# Fitting a nanobody to a mixed surface on RsfS

The site on ribosomal silencing factor RsfS from Chloroflexota posed a problem of mixed chemistry. Aromatic and aliphatic side chains lay beside acidic ones and exposed backbone, so a binder had to cover greasy patches without stranding polar groups.

The target sequence was: MNQSLRDAAQDARLAVDLASEAIASDILLLDISTSSDFADYFVIMSASSVRQINSLSESIDKGLRDSGLTRHHKEGIASSGWVLLDFGDLIIHIFGIEQREHYNLESAWSQATEVIRLQ

The starting nanobody was: QVQLVESGGGLVQPGGSLRLSCAASGFAVSSSLMYWVRQAPGKGPEWLSHMLGKRGLKKYTDSVKGRFTISRDNAKNTLYLQMNSLKPDDTAVYYCVAQPFDLDPGEYWGQGTQVTVSS

The two are predicted to dock like this:
């Protein structure tokens, strides 16, 4: 299968699995394709520490890269409690627990379809 | 220190246009989740539009989609809202709101700019 026909939904599900394996909490997959011009999915998760934010970032980045998906950008820093991994059609958000509540990103995208939610 | 300064509001007739500006300092608009929010008298805040990250992913609420355009100039560190086909119901104080990736958690609000649509 060539790269231009890649299924972003399968990439998003892989990101959920990677986050779950790395013990992220409150994992949420949103279909934002009807709400956004540039991306199809958000995967949002909580981490208990700065160290875990970094570990999740590395594990998800490596797991998606091994599947053939290269990251466009990494934004934010773990010590601020929000790191964003931009894979194009898939955007990964890793928050500290308090920062997840403060930013409340899923309410800003409230018209998005919730595809998966794992506690 | 983080500052957001809105400008460009005013009195306009129905069907008219205005362009709002939000000059930001203390953080990069391109490394943030940026919003336009309005508050009409006696109503709760309405989150109109967002712009996220380096690629500038955009979202609009249904009430303004097709009439309002969010944009930014990263070199001037300024966010814009082009408002066309204005209606009396668009009368409100308009706020620029920022959630920068690289700072402590929180929402940073400007002081707002008044838009009045009346004949």
């Amino acid at each position: 299968m060539n790269q231009s026909l890649r299924d972003a939904a399968q990439d998003a599900r892989l990101a959920v699995d990677l986050a779950s394996e790395a013990i992220a909490s409150d994992i949420l997959l949103l279909d934002i394709s009807t709400s956004s011009d540039f991306a199809d999915y958000f995967v949002i998760m909580s981490a208990s520490s700065v160290r875990q934010i970094n570990s999740l970032s590395e594990s998800i980045d490596k797991g998606l890269r091994d599947s053939g998906l290269t990251r466009h950008h990494k934004e934010g820093i773990a010590s601020s409690g929000w790191v964003l991994l931009d894979f194009g059609d898939l955007i990964i958000h890793i928050f500290g627990i308090e920062q997840r509540e403060h930013y409340n990103l899923e309410s800003a995208w409230s018209q998005a379809t919730e595809v998966i939610r794992l506690q | 220190q983080v500052q957001l300064v809105e400008s460009g509001g005013g009195l306009v007739q129905p069907g008219g246009s205005l362009r709002l500006s939000c000059a930001a300092s203390g953080f990069a608009v391109s490394s943030s989740l940026m919003y336009w929010v309005r508050q009409a008298p006696g109503k709760g805040p309405e989150w109109l539009s967002h712009m996220l990250g380096k690629r500038g992913l955009k979202k609009y609420t249904d009430s303004v989609k097709g009439r309002f355009t969010i944009s930014r100039d990263n070199a001037k560190n300024t966010l814009y809202l082009q408002m066309n086909s204005l209606k009396p119901d668009d009368t409100a104080v308009y706020y620029c709101v920022a959630q920068p990736f690289d700072l402590d958690p929180g929402e940073y609000w400007g002081q707002g700019t008044q838009v009045t649509v009346s004949s």

Binding was never measured, and every structure and outcome here was computed. Residues are numbered sequentially along each chain, without an antibody scheme. Each step changed the nanobody's parent sequence, meaning the best design up to that point.

## 1. Ser31Asp/Asp102Thr/Leu103Phe

These changes were predicted to be deleterious. Ser31 in CDR1 had only grazed target Glu75, and the CDR3 pair had lain loosely near target Ser80. The variant could not be placed reliably, so no single change could be blamed.

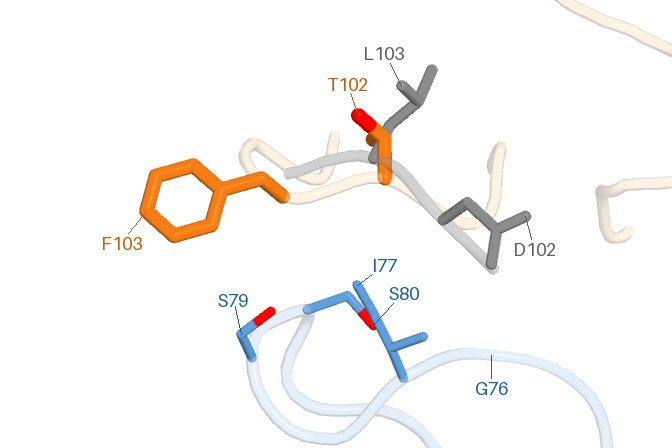
Asp102Thr and Leu103Phe near target Ile77 and Ser80, with old side chains gray, new ones orange and target residues blue. These views use one predicted model apiece and draw its polar contacts as dashes; only those that persist from model to model count as bonds in the text.

## 2. Ser30Asn/Arg55His/Lys58His

This combination was expected to reduce affinity, and its binding geometry was uncertain. Arg55 in CDR2 had formed a salt bridge with target Asp86 and hydrogen bonds to the target backbone at Phe38 and Gly88. Shorter, mostly neutral histidine probably could not replace it, although the other changes may have contributed.

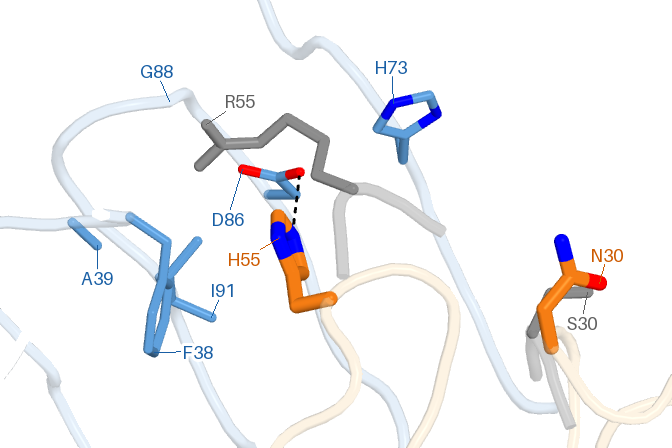
Arg55His and Ser30Asn, with target Phe38, Asp86 and Gly88.

## 3. Leu52Met

Methionine here was predicted to be deleterious. Leu52 in CDR2 had rested against target Phe42 and Leu84. Branched leucine may have fitted that hydrophobic patch better, but no dependable complex emerged to confirm this.

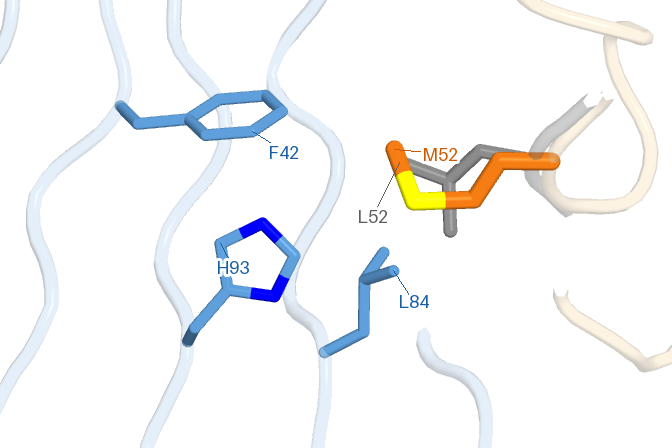
Leu52Met beside target Phe42, Leu84 and His93.

## 4. Gln99Glu

Reduced affinity was expected from this CDR3 change. Gln99 had leaned on target Tyr103 and hydrogen-bonded to its backbone. Glutamate cannot donate such a bond, a plausible explanation, though the variant's placement was unresolved.

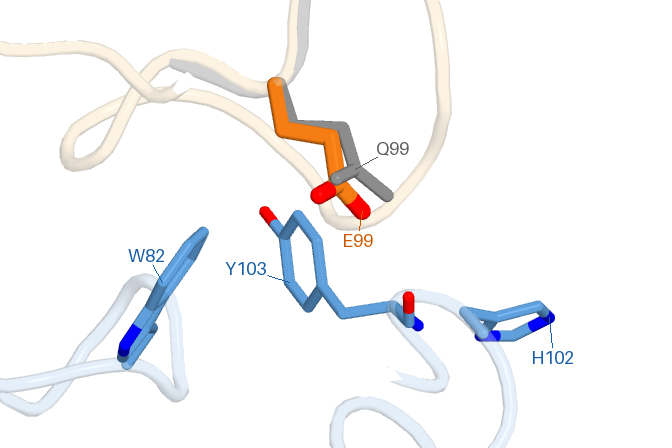
Gln99Glu laid onto the parent's pose, near target His102 and Tyr103.

## 5. Gln99Lys

Lysine at the same position was predicted to be roughly neutral. Like glutamine, it could in principle donate a hydrogen bond to the backbone of target Tyr103, but its contacts could not be established. The starting design remained the parent sequence.

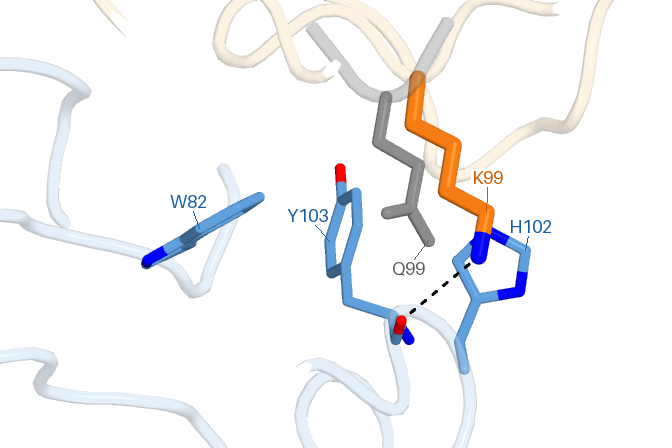
Gln99Lys near target Trp82, His102 and Tyr103.

## 6. Leu57Ile/Phe101Ala/Leu103Lys

Together, these were predicted to be deleterious, and they gave no trustworthy complex. Leu57 had contacted target Phe38, Ala39 and Ile91, while Phe101 had covered target Glu75, Gly76, Trp82 and Leu84. Alanine would surrender much of that coverage, but its effect was not isolated.

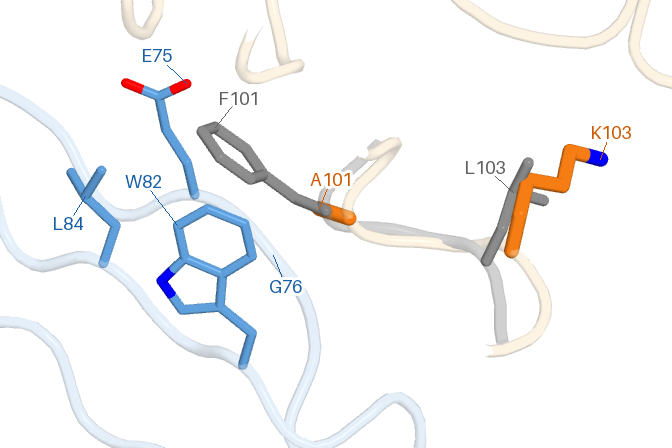
Phe101Ala and Leu103Lys laid onto the parent's pose, with target Trp82 and Leu84.

## 7. Lys54Ile/Gln99Lys/Leu103Gly

This set was expected to enhance affinity, and it became the parent sequence. Ile54 kept the backbone hydrogen bond to target Glu75. Lys99 bonded to the target backbone at His102 as well as Tyr103, as suits an ammonium group among carbonyls, while Gly103 only brushed target Ser80.

Elsewhere, the binder's Leu52 traded target Phe42 for Trp82, and its Pro105 eased away from target Gln99 and Tyr103. Since Gln99Lys alone had been about neutral, the gain apparently needed at least one companion change.

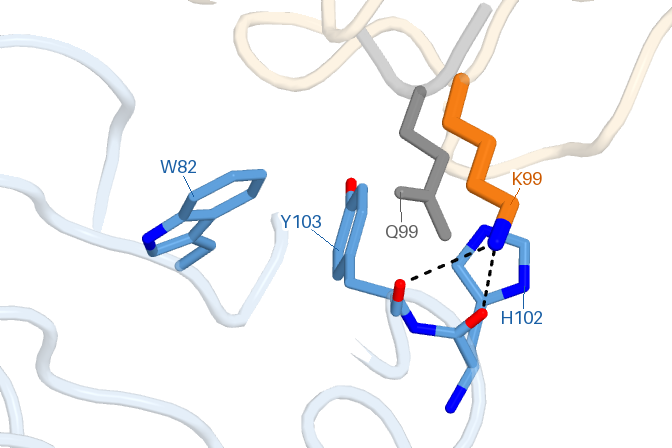
Gln99Lys with target Trp82, His102 and Tyr103.

## 8. Gly56Val

Valine in this CDR2 position was predicted to be strongly deleterious, leaving no credible binding mode. Gly56 had scarcely met target Phe38, so lost contacts explained little. The loop may have needed glycine's small size or unusual backbone angles.

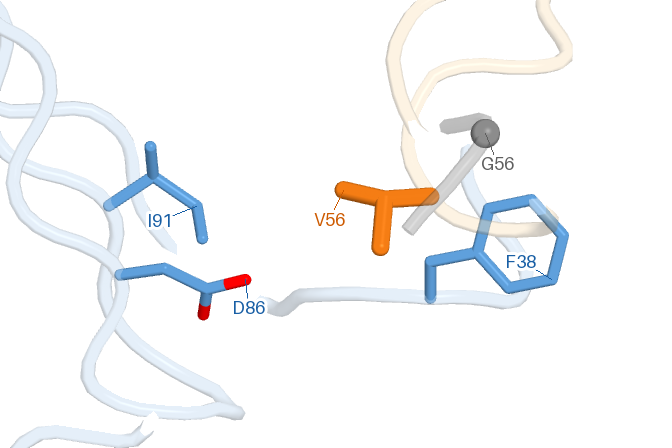
Gly56Val laid onto the parent's pose, near target Phe38, Asp86 and Ile91.

## 9. Lys99Arg/Gly103Asp/Pro105Thr

These CDR3 changes were expected to reduce affinity. Arg99 kept the bond to target Tyr103 but lost that to His102, and the binder's Phe101 lost contact with target Tyr103. Asp103 and Thr105 made new backbone hydrogen bonds to target Tyr103 and His102, respectively, yet these apparently did not compensate.

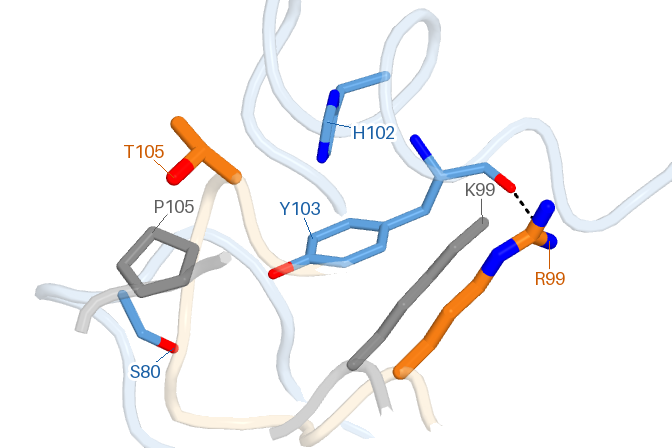
Lys99Arg and Pro105Thr near target Ser80, His102 and Tyr103.

## 10. Gly103Leu

Restoring leucine was expected to reduce affinity sharply, and the nanobody no longer settled convincingly on the target. This reversal isolated Gly103 as important to the step 7 design. Because glycine had made only a glancing contact with target Ser80, its value probably lay in the loop shape it allowed.

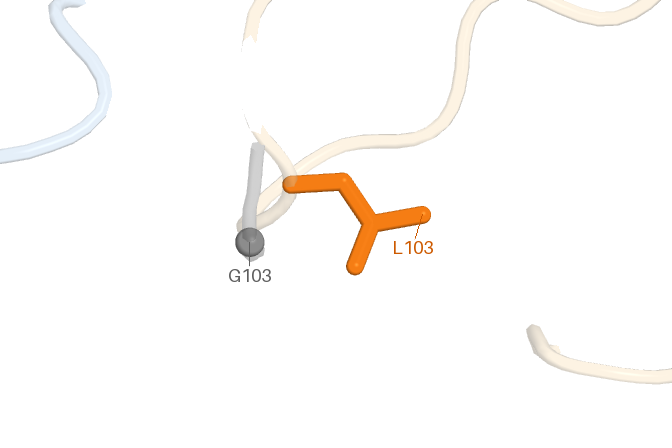
Gly103Leu, with no target residue close enough to be drawn.

## 11. Phe101Met

This change was predicted to be beneficial and was carried forward. Met101 retained contacts with target Glu75, Gly76 and Trp82 and the backbone hydrogen bond to target Ser80, while exchanging target Tyr103 for Leu84. A flexible hydrophobic chain may have followed this surface better than a rigid ring.

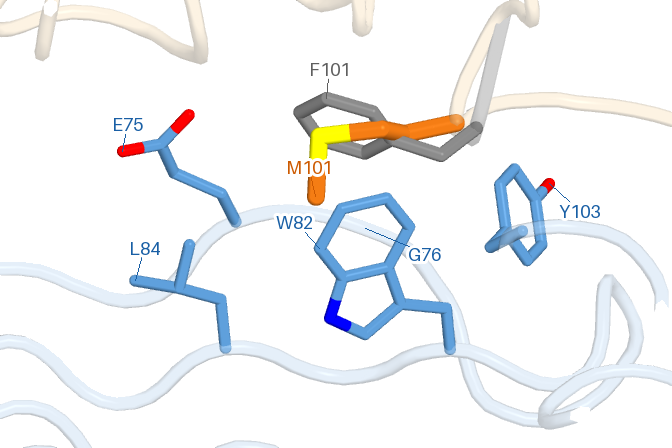
Phe101Met among target Glu75, Trp82, Leu84 and Tyr103.

## 12. His50Val

Enhanced affinity was expected from valine, which joined the parent sequence. Both old and new CDR2 residues lay against target Trp109. Nearby, Leu33 gained contact with target Leu105 and Leu52 with target Trp109, although Met101 lost target Gly76. The smaller, nonpolar side chain perhaps let its hydrophobic neighbors settle closer.

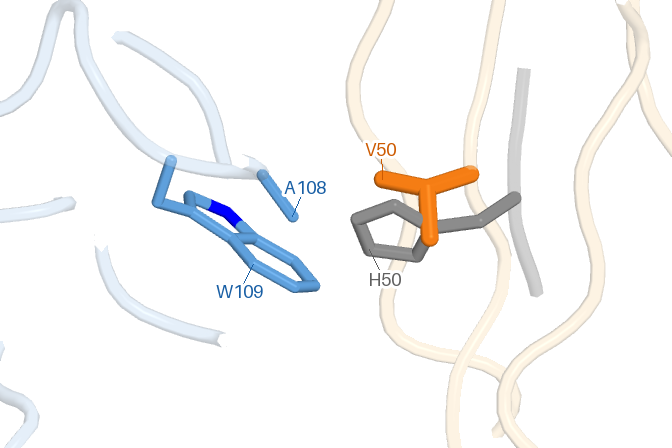
His50Val beside target Ala108 and Trp109.

## 13. Gly53Thr

Threonine was predicted to be deleterious here. It hydrogen-bonded to target Glu75, which Gly53 had only skimmed, and its CDR2 neighbors gained contacts with target Phe42, His73 and Asp86. The contacts therefore did not explain the result, and loop strain was one possibility.

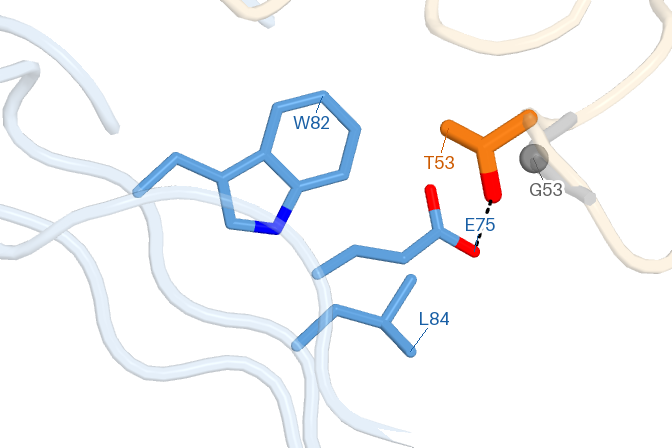
Gly53Thr near target Glu75, Trp82 and Leu84.

## 14. Leu33Asp

A large loss of affinity was predicted for this CDR1 change, with no reliable structure of the complex. Leu33 had nestled against target Leu105. Burying a carboxylate there would probably have stripped away its water without supplying a polar partner.

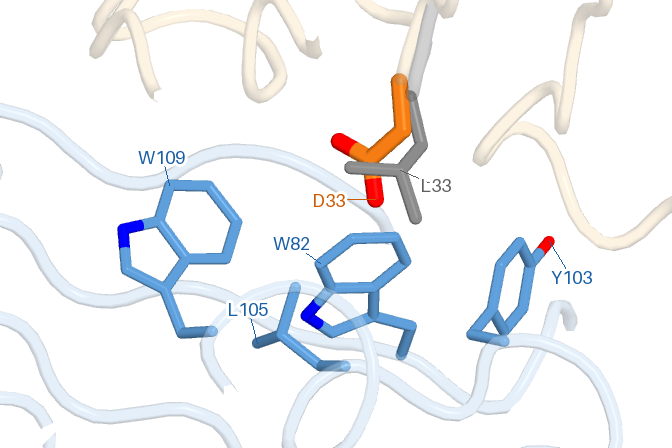
Leu33Asp laid onto the parent's pose, among target Trp82, Tyr103, Leu105 and Trp109.

## 15. Lys59Ile

Isoleucine was expected to reduce affinity. It preserved this CDR2 position's contacts with target Ser35 and Trp109 and added target Ser36 and Phe42. Lost packing was thus no explanation, but the position may have preferred a polar tip.

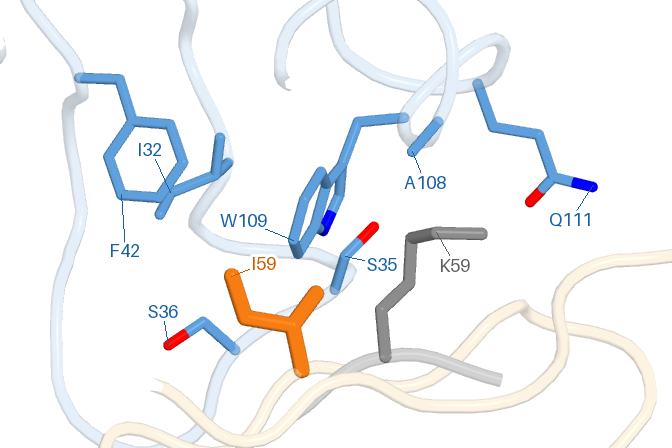
Lys59Ile near target Ser35, Ser36, Phe42 and Trp109.

## 16. Lys59Asn

Asparagine was predicted to be beneficial and was kept. It stayed against target Trp109 and hydrogen-bonded to the backbone of target Ala108, a bond that lysine had made at the start but since lost. A short amide may have held it more readily. Framework Trp47 also gained target Ala108 and Leu33 gained target Tyr103, while Leu52 lost target Trp109.

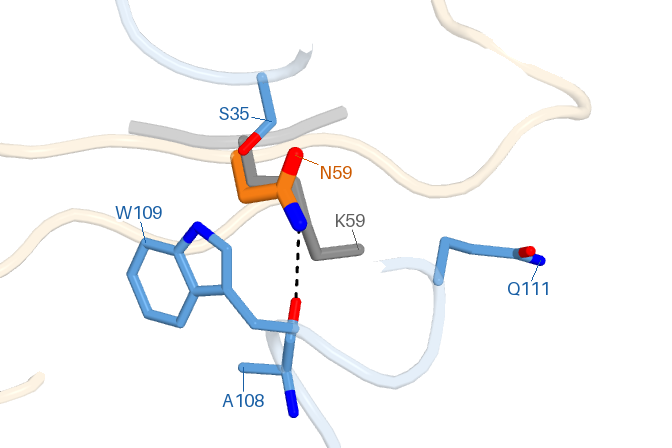
Lys59Asn near target Ser35, Ala108 and Trp109.

## What the target favored

The best design came from step 16 and was expected to bind far better than the start. It carried His50Val/Lys54Ile/Lys59Asn/Gln99Lys/Phe101Met/Leu103Gly.

Its sequence was: QVQLVESGGGLVQPGGSLRLSCAASGFAVSSSLMYWVRQAPGKGPEWLSVMLGIRGLKNYTDSVKGRFTISRDNAKNTLYLQMNSLKPDDTAVYYCVAKPMDGDPGEYWGQGTQVTVSS

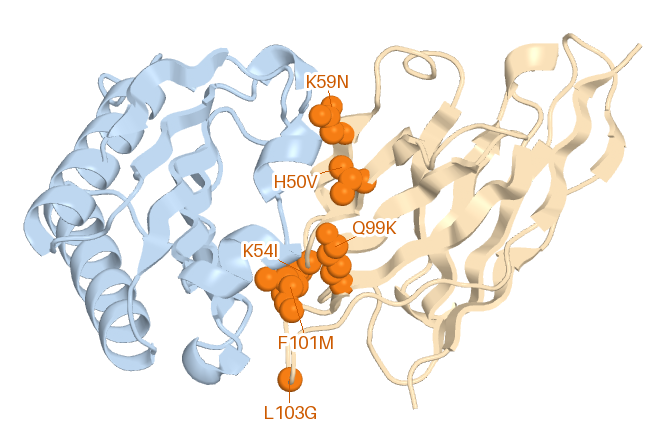
The final complex, with the target pale blue, the binder pale orange and side chains that differ from the start as orange spheres.

The predictions favored an aliphatic center, with the binder's Leu33, Val50, Leu52 and Met101 covering target Trp82, Leu84, Leu105 and Trp109. Beside it, Leu57 met target Phe38, Phe42 and Ile91, and Ile54 lay against target His73 and Glu75.

Around this center, they favored hydrogen-bond donors that reached the target backbone: Asn59 to target Ala108, Lys99 to target His102 and Tyr103, and Arg55 to target Phe38 and Gly88, with its salt bridge to target Asp86. Glycine was preferred at binder positions 53, 56 and 103, probably for loop shape.

The predictions argued against acidic residues at binder positions 33 and 99, methionine at 52, isoleucine at 59 and bulk in place of those glycines. Extra contacts alone did not guarantee a better predicted binder.